Engineer: What is the target?

Analyst: A protoglobin domain-containing protein from Gammaproteobacteria, possibly just one domain of it. The site is mostly helical, with hydrophobic side chains among polar and charged ones.

Engineer: The target sequence is: MHSTMKTLLEQMRITEMEIDGRKRLLEFDNQDVAALLQCRTHVENRLDDIVETFYGIQTSNPDIASLIGDADTLERLENAQRRYIMDLFAGVYDLEYTNNRLRIGLVHKRIGVEPKFYLSAVYLLHSLLVKNITDAMGTSAERDRALLALDELIYFDVTLVFETYI

The starting 88-residue minibinder is: ESEAMKALKNLLKRAAEMNGFDLEDVVDEVDDDDDDDDDDAEILFKVLMKVLDKIIKSVDDGDDDNDDGIFFLFFFYIFFNKILSRNR

Predicted starting complex, target first:
């Protein structure tokens, strides 16, 4: 099938004005960006543990472990998860970031992942990040500000991903 | 046949239909590249990875972008949760 040269943003008519509007609805601004950047080293120091916990619950099941069979494939998926997580804390939330989130959503839709399972996985990841940030920053005002910013960004991501399901 | 294998076969059939490609062609590619003695689960998983690669290429609009597979995010967690919920 002939495809256009347009990005997913263009095909879905998501402009910079639309992205800015979405950020304003979530109250996501430069103070949130700064709070997320403050977490970057904390998350990076524990990234292997976060990713291994995310995937390890399922791979400890003998029926699932026998199905995978290939450690190289699992490592590729874990590396993709590492990239996804670190992008949350990289401080750059522009058109390219948005396009990547749309691409993630479209791939999951096309493989047949139902939204309820996708959102459940986001919840697990969010819980692991909250634990990591809390372990690093304690129950401090700085932690509270970072968790608010993370909530806002995760909802920004989720609203974009679910645009692909419509 | 395990429940995991049944769920994966059904997912692959629907994914191929949804994306307009022939699952038999992908299976043939895996058979041509494969050792003769791979078990059914290993073959099926290799088919899954080729299907994912086809879908990713169709979304990227390019043919040689070498990203690290960010588009596989959550797949195994979600897929395996689906299998576990059927077993409970």

Analyst: Every structure and binding outcome here comes from computation, not measurement.

Engineer: The first trial changes binder Asn19 to Thr and Phe80 to Leu. Asn19 hydrogen-bonds to the target's Arg110 backbone, and Phe80 touches target Ile64. Should we expect improvement over the baseline, our best design so far?

Analyst: No, expect a large decline, with no reliable binding pose. Shorter threonine may miss that backbone, but either mutation could be responsible.

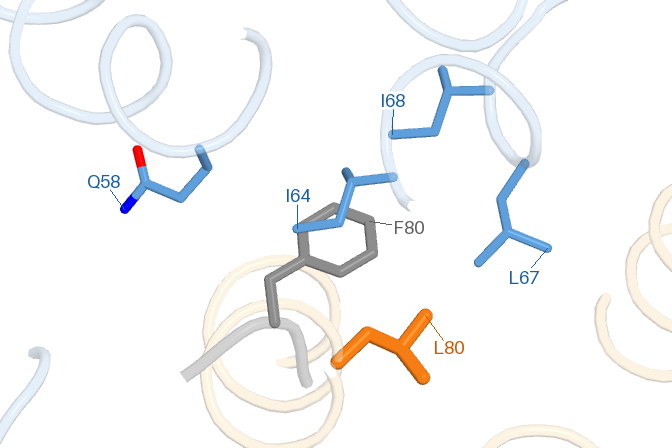
Phe80 to Leu near target Ile64 and Leu67, with the old side chain gray, the new one orange and target residues blue. In every panel, a dashed line is a polar contact in that particular model; the text follows the consensus of the predictions, so the two can differ.

Engineer: Next are Ile70 to Arg, in a binder loop against target Ile104, and Phe76 to Gln, against target Leu77. Is binding kept, gained or lost?

Analyst: Likely kept, so the baseline stands. The binder shifts, and Gln76 meets target Phe54 and Gln58. Arg70 lies against target Arg103, where repulsion may offset any gain.

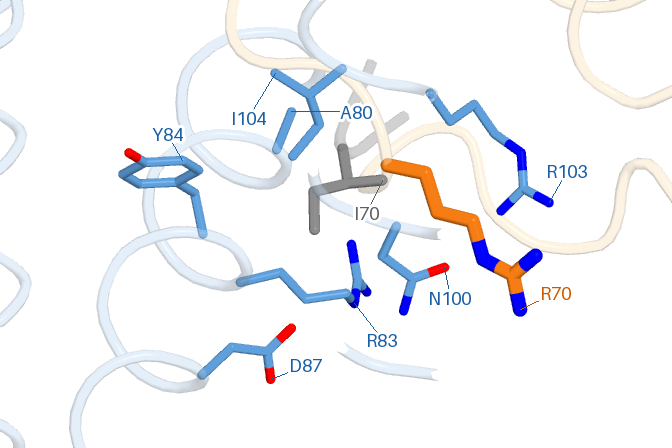
Ile70 to Arg near target Arg103 and Ile104.

Engineer: Binder Leu11 rests on target Ile111, which Leu48 only grazes. Would Leu11 to Ile with Leu48 to Tyr be worth keeping?

Analyst: Not especially; predicted binding hardly changes. In a shifted pose, Tyr48 gains contact with Ile111 while Ile11 mostly loses it, perhaps an even trade.

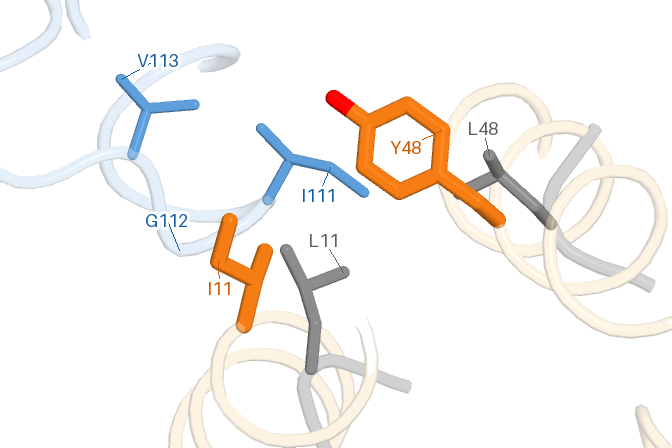
Leu11 to Ile and Leu48 to Tyr near target Ile111.

Engineer: Take Leu73 to Phe, Phe74 to His, Phe80 to Met and Asn81 to Asp. On the target, Leu73 touches Tyr84, Phe74 fills a pocket including Phe54, Tyr118 and Leu125, Phe80 touches Ile64, and Asn81 skims Gln58. True or false: this variant binds less tightly.

Analyst: False; predicted binding is roughly equal. The pose moves, His74 hydrogen-bonds to target Gln58, Phe73's backbone bonds to target Tyr55, and Met80 reaches target Phe117. These may compensate for lost pocket packing.

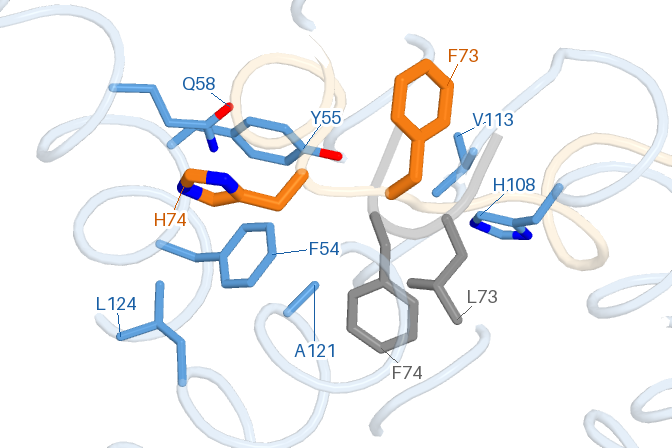
Phe74 to His and Leu73 to Phe near target Phe54, Tyr55 and Gln58.

Engineer: Binder Asp53 has no stable contact, while Val59 sits against target Arg103, Leu106 and Arg110. Would you expect Asp53 to Tyr with Val59 to His to help?

Analyst: No, it should hinder engagement badly, leaving no dependable pose. Histidine may be too large and polar for valine's place, though Tyr53 could contribute.

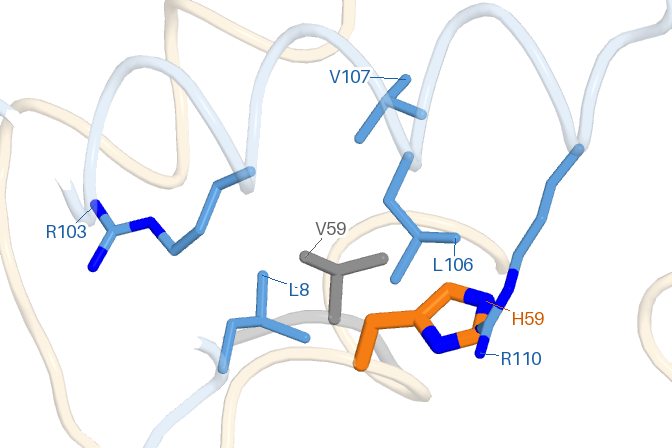
Val59 to His, overlaid on the baseline pose, near target Arg103, Leu106 and Arg110.

Engineer: Now Met18 to Ala, Ile55 to Tyr, Asp60 to Ala and Phe76 to Leu. On the target, Met18 touches Arg110, Ile55 meets Val107, Arg110 and Ile111, Asp60 forms a salt bridge with Arg103, and Phe76 touches Leu77. Is this likely to hurt?

Analyst: Yes, it likely hurts severely, and no convincing pose emerges. The alanines give up packing and a charge pair, while tyrosine may crowd the target helix.

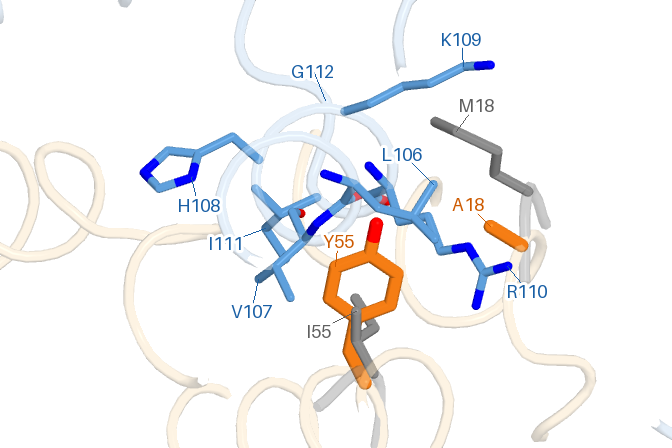
Ile55 to Tyr and Met18 to Ala, overlaid on the baseline pose, near target Val107, Arg110 and Ile111.

Engineer: Suppose Phe76 to Leu comes with just Met5 to Leu. Phe76 touches target Leu77, and Met5 brushes target Leu67. Should the binder improve?

Analyst: No, expect no meaningful change. Leu5 still brushes Leu67, and Leu76 has no lasting contact. That tolerance suggests the previous trial's decline came from its other mutations.

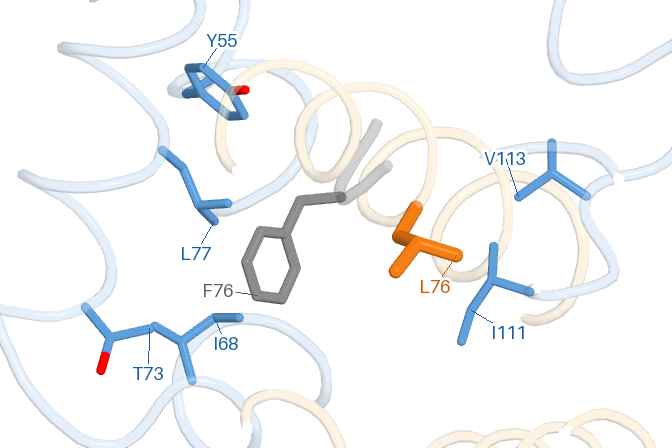
Phe76 to Leu near target Leu77.

Engineer: Consider Ala15 to Asn, Asp61 to Ser, Phe75 to Val and Ile78 to Val. Ala15 and Phe75 touch target Ile111, Asp61 skims target Ser3 and Lys6, and Ile78 nestles among target Val113, Phe117, Tyr118 and Ala121. Keep, gain or lose?

Analyst: Likely to lose binding, and the pose is uncertain. Smaller valines and a polar asparagine plausibly cover this hydrophobic patch less well.

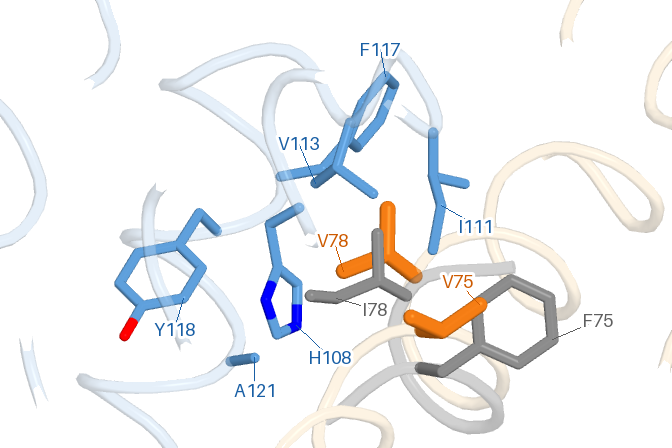
Ile78 to Val and Phe75 to Val near target Ile111, Val113 and Phe117.

Engineer: What about Asn19 to Leu, Phe45 to Lys, Asp53 to Val and Phe74 to Leu? Asn19 bonds to target Arg110, Phe45 covers target Ile68 and Thr73, Asp53 is free, and Phe74 fills its pocket. Worth adopting?

Analyst: No, predicted binding declines, without a trustworthy pose. Leucine's side chain cannot replace the hydrogen bond, and lysine brings charge to a largely hydrophobic contact, but no single cause is isolated.

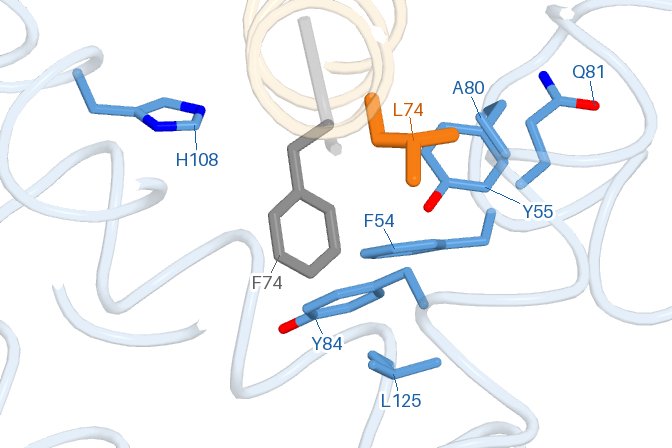
Phe74 to Leu near target Phe54, Tyr84 and Leu125.

Engineer: Next come Leu11 to His and Tyr77 to Phe. Leu11 touches target Ile111; Tyr77 touches target Phe54, Gln58, Ala121 and Leu124. True or false: binding weakens.

Analyst: False; it is predicted to tighten, making this the baseline. His11 hydrogen-bonds to the target's Ile111 backbone and touches Gly112. Phe77 keeps target Gln58 and turns toward Ile64, Ile68 and Leu77, hydrophobic surroundings that may suit a ring without a hydroxyl. Either mutation could explain the gain.

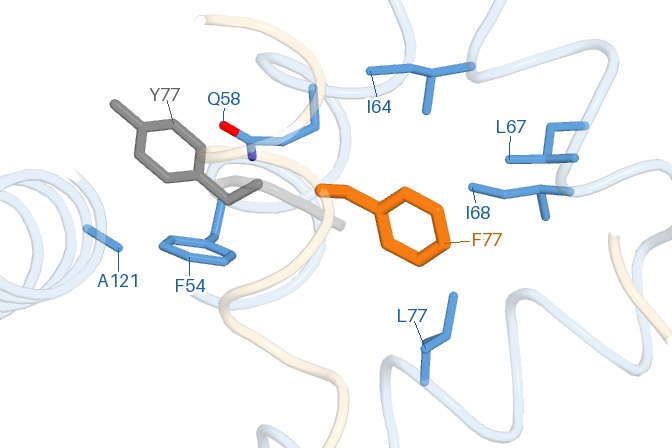
Tyr77 to Phe near target Gln58, Ile64, Ile68 and Leu77.

Engineer: Binder Phe79 now lies on target Gly112, Val113 and Phe117, and Leu84 grazes target Asn61, Asp63 and Ile64. Would Phe79 to Met with Leu84 to Phe help?

Analyst: No, modelled engagement seems unaffected. Met79 keeps Val113 and Phe117, apparently an adequate hydrophobic substitute, and Phe84 only skims Asn61.

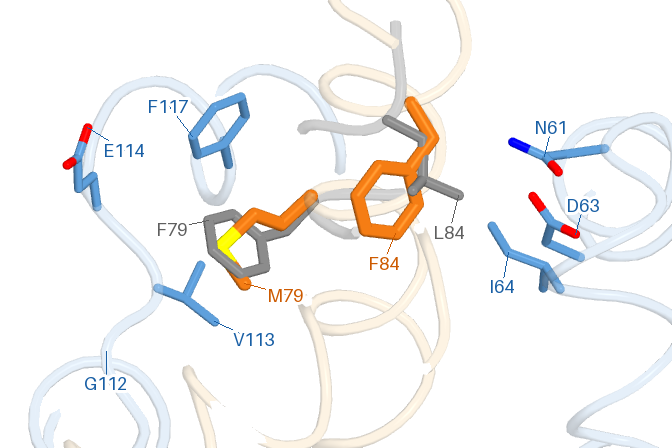
Phe79 to Met and Leu84 to Phe near target Asn61, Val113 and Phe117.

Engineer: Take Leu48 to Ile, Ile56 to Arg, Phe79 to Val and Asn81 to Phe. Leu48 has no regular partner. On the target, Ile56 touches Val107, Phe79 lies by Phe117, and Asn81 hydrogen-bonds to Asn61. Does this hurt?

Analyst: Yes, it likely does. The pose shifts, with Ile48 reaching target Leu67, Val79 meeting Phe117 and Ala121, and Phe81 meeting Asp63 and Ile64. Those contacts may not repay the lost hydrogen bond and Arg56's scant contact with Val107.

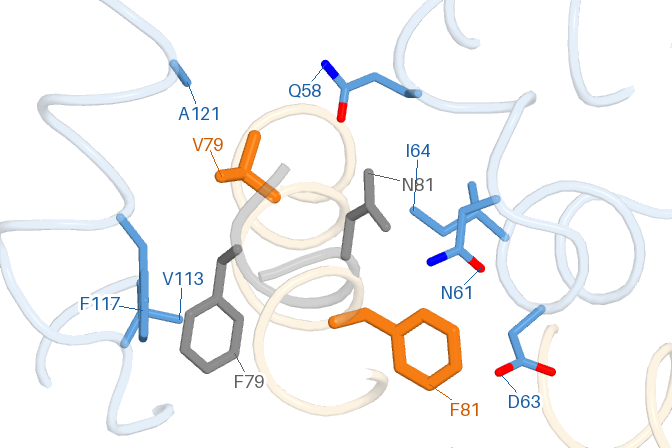
Phe79 to Val and Asn81 to Phe near target Asn61, Ile64 and Phe117.

Engineer: Now Ser58 to Gly, Phe72 to Leu, Phe76 to Tyr and Phe79 to Ala. On the target, Ser58 bonds to Arg110, Phe72 touches Arg103, Ile104 and Val107 and bonds to His108, Phe76 meets Ile111, and Phe79 covers Gly112, Val113 and Phe117. Should we expect improvement?

Analyst: No, expect a decline. The backbones of Gly58 and Tyr76 bond to Arg110 and His108 respectively, but Leu72 loses Arg103 and His108, and Ala79 loses Gly112. Reduced packing may be the cost, and glycine can loosen a helix.

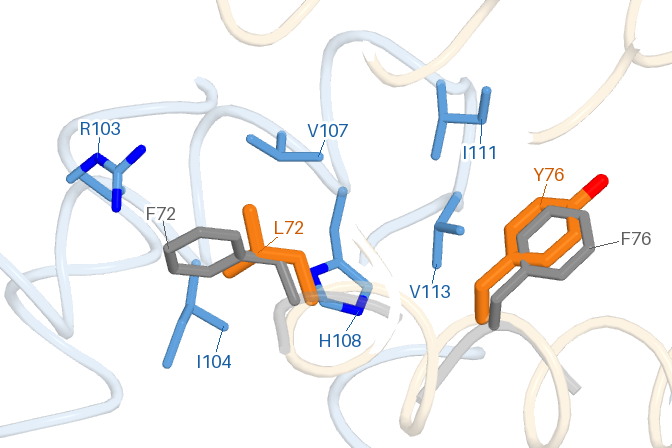
Phe72 to Leu and Phe76 to Tyr near target Val107, His108 and Ile111.

Engineer: Consider Asn19 to Glu, Ala41 to Tyr, Val59 to Glu and Leu84 to Tyr. On the target, Asn19 bonds to Arg110, Ala41 skims Ser66 and Leu67, Val59 touches Leu106 and Arg110, and Leu84 grazes Asn61, Asp63 and Ile64. Keep, gain or lose?

Analyst: Likely to lose heavily, with no credible pose. Despite the nearby arginine, glutamate may fit poorly: it cannot donate a hydrogen bond to a backbone carbonyl, and it puts charge against Leu106.

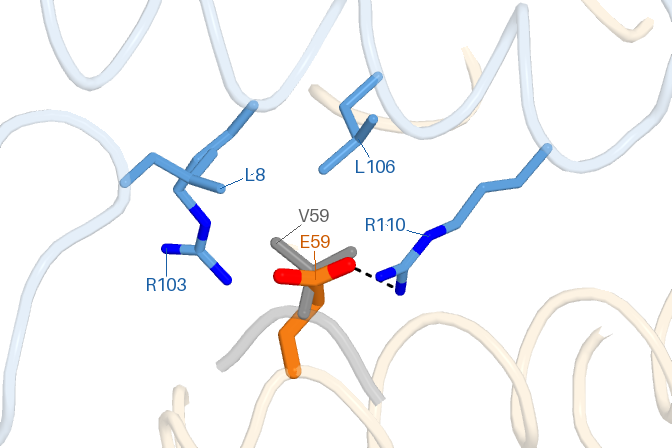
Val59 to Glu near target Leu106 and Arg110.

Engineer: Next are Met49 to Phe, Ile70 to Pro, Leu73 to Pro and Lys82 to Gln. Met49 has no steady partner. On the target, Ile70 touches Arg76 and Leu77, Leu73 touches Leu77, and Lys82 touches Phe117. Worth adopting?

Analyst: Yes, predicted binding improves, and this becomes the baseline. Phe49 covers target Thr73, Arg76 and Leu77. Pro73 fits against target Tyr84, Ile104 and His108, its backbone bonding to Tyr55 and Gln81. Gln82 bonds to the target backbone at Gly112 and Glu114. Pro70 makes little contact, though both prolines may stiffen the loop. The credit belongs to the set.

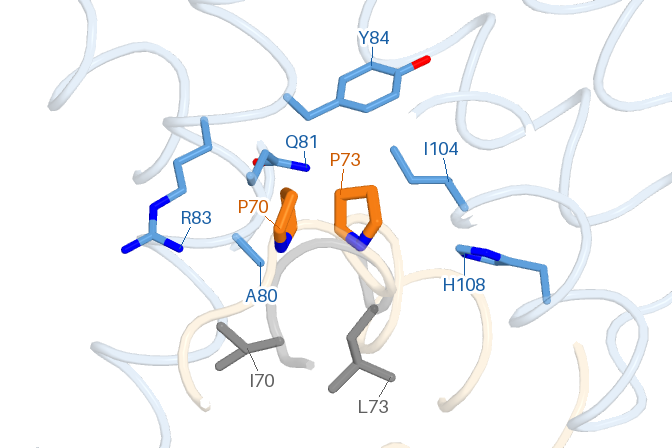
Leu73 to Pro and Ile70 to Pro, with the old binder overlaid on the new pose, near target Gln81, Tyr84 and Ile104.

Engineer: Take Glu42 to Lys, Phe49 to Trp, Ile55 to Phe and Phe79 to Arg. On the target, Glu42 sits by like-charged Asp70, Phe49 covers Thr73, Arg76 and Leu77, Ile55 meets Val107, Arg110 and Ile111, and Phe79 now touches Ile64 and Leu67. True or false: binding weakens.

Analyst: True, it is predicted to be far weaker, with no settled pose. Any charge relief from lysine may be outweighed by oversized rings and an arginine on hydrophobic surface.

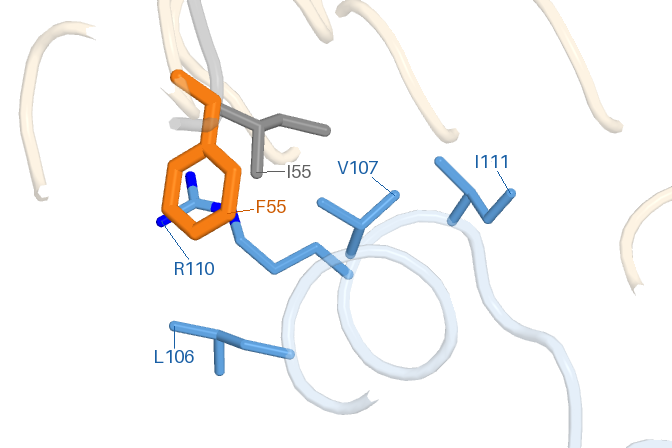
Ile55 to Phe near target Val107, Arg110 and Ile111.

Engineer: Binder Phe71 touches target Ile104, and Leu84 touches target Ile64. Would Phe71 to Trp with Leu84 to Tyr help?

Analyst: Yes, it should, and the pair joins the baseline. Trp71's broader ring spans target Asn100, Arg103, Ile104 and Val107. Tyr84 lies along target Asn61 and Ile64 and hydrogen-bonds to Asp63, which phenylalanine's side chain cannot do. Its earlier appearance in a decline probably reflects the accompanying mutations.

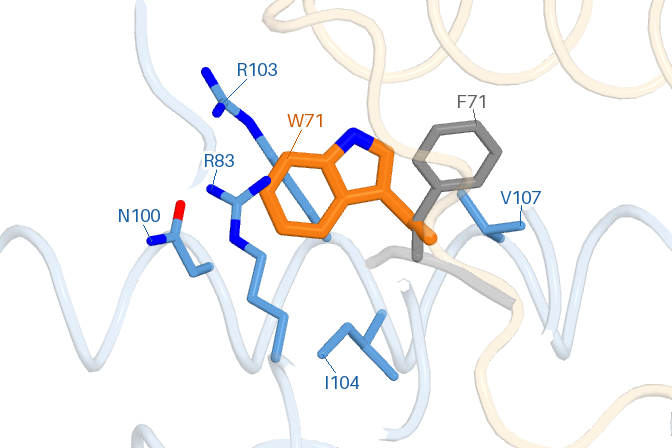
Phe71 to Trp near target Asn100, Arg103, Ile104 and Val107.

Engineer: Now His11 to Tyr, Phe79 to Val, Phe80 to Leu and Tyr84 to Leu. On the target, His11 bonds to Ile111, Phe79 covers Ile64 and Leu67, Phe80 meets Gln58, Asn61 and Ile64, and Tyr84 bonds to Asp63. Is this likely to hurt?

Analyst: Yes, a large loss is expected. The pose shifts. Tyr11 keeps the backbone bond, but Val79 moves to target Ile111, Leu80 retains only Ile64, and Leu84 loses the hydrogen bond. Removing the rings around Ile64 together probably undermines that patch.

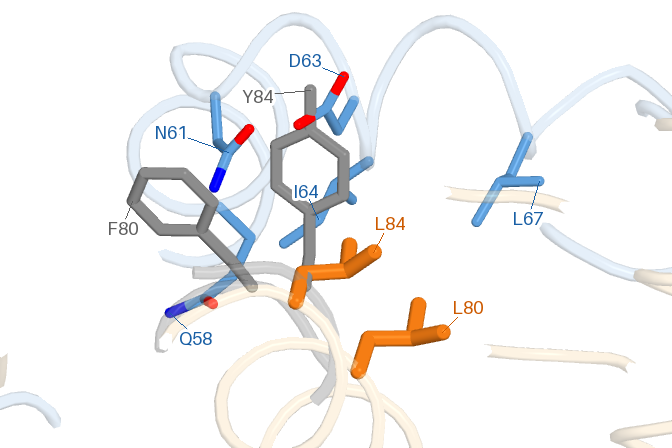
Tyr84 to Leu and Phe80 to Leu near target Asn61, Asp63 and Ile64.

Engineer: Which design is best overall?

Analyst: The baseline carrying His11, Phe49, Pro70, Trp71, Pro73, Phe77, Gln82 and Tyr84. It is predicted to bind far better than the start, with a confidently modelled interface.

Its sequence is: ESEAMKALKNHLKRAAEMNGFDLEDVVDEVDDDDDDDDDDAEILFKVLFKVLDKIIKSVDDGDDDNDDGPWFPFFFFIFFNQIYSRNR

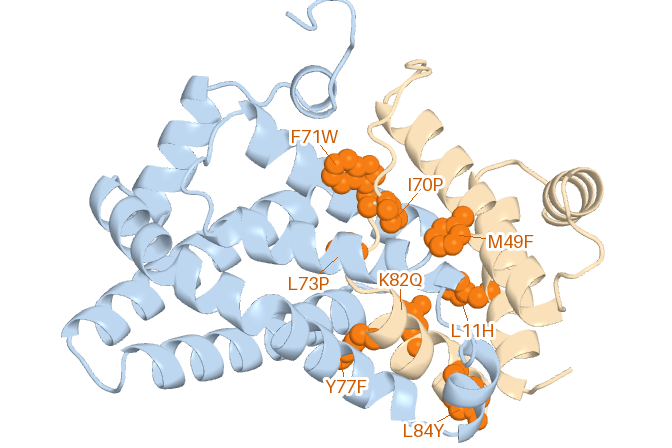
The final complex, with the target pale blue, the binder pale orange and side chains that differ from the start as orange spheres.

Engineer: What does this target want from a binder?

Analyst: The predictions favor an aromatic core. Binder Phe74 and Phe77 sit around target Phe54 and Ala121, Phe79 and Phe80 cover target Ile64, Trp71 covers target Ile104, and Phe45 and Phe49 flank target Thr73. Aliphatic side chains appear to suit binder positions 55, 59 and 78, and prolines suit the loop at 70 and 73.

Around that core, they favor hydrogen bonds from binder His11, Asn19 and Gln82 to the target backbone between Arg110 and Glu114, and from binder Tyr84 to target Asp63. Binder Asp53 and Asp60 pair with target Arg76 and Arg103.

They disfavor replacing binder Asn19, putting rings at 55, adding bulk or charge at 59, and shrinking or charging the side chains on hydrophobic patches. Since every trial combines mutations, these preferences remain inferences.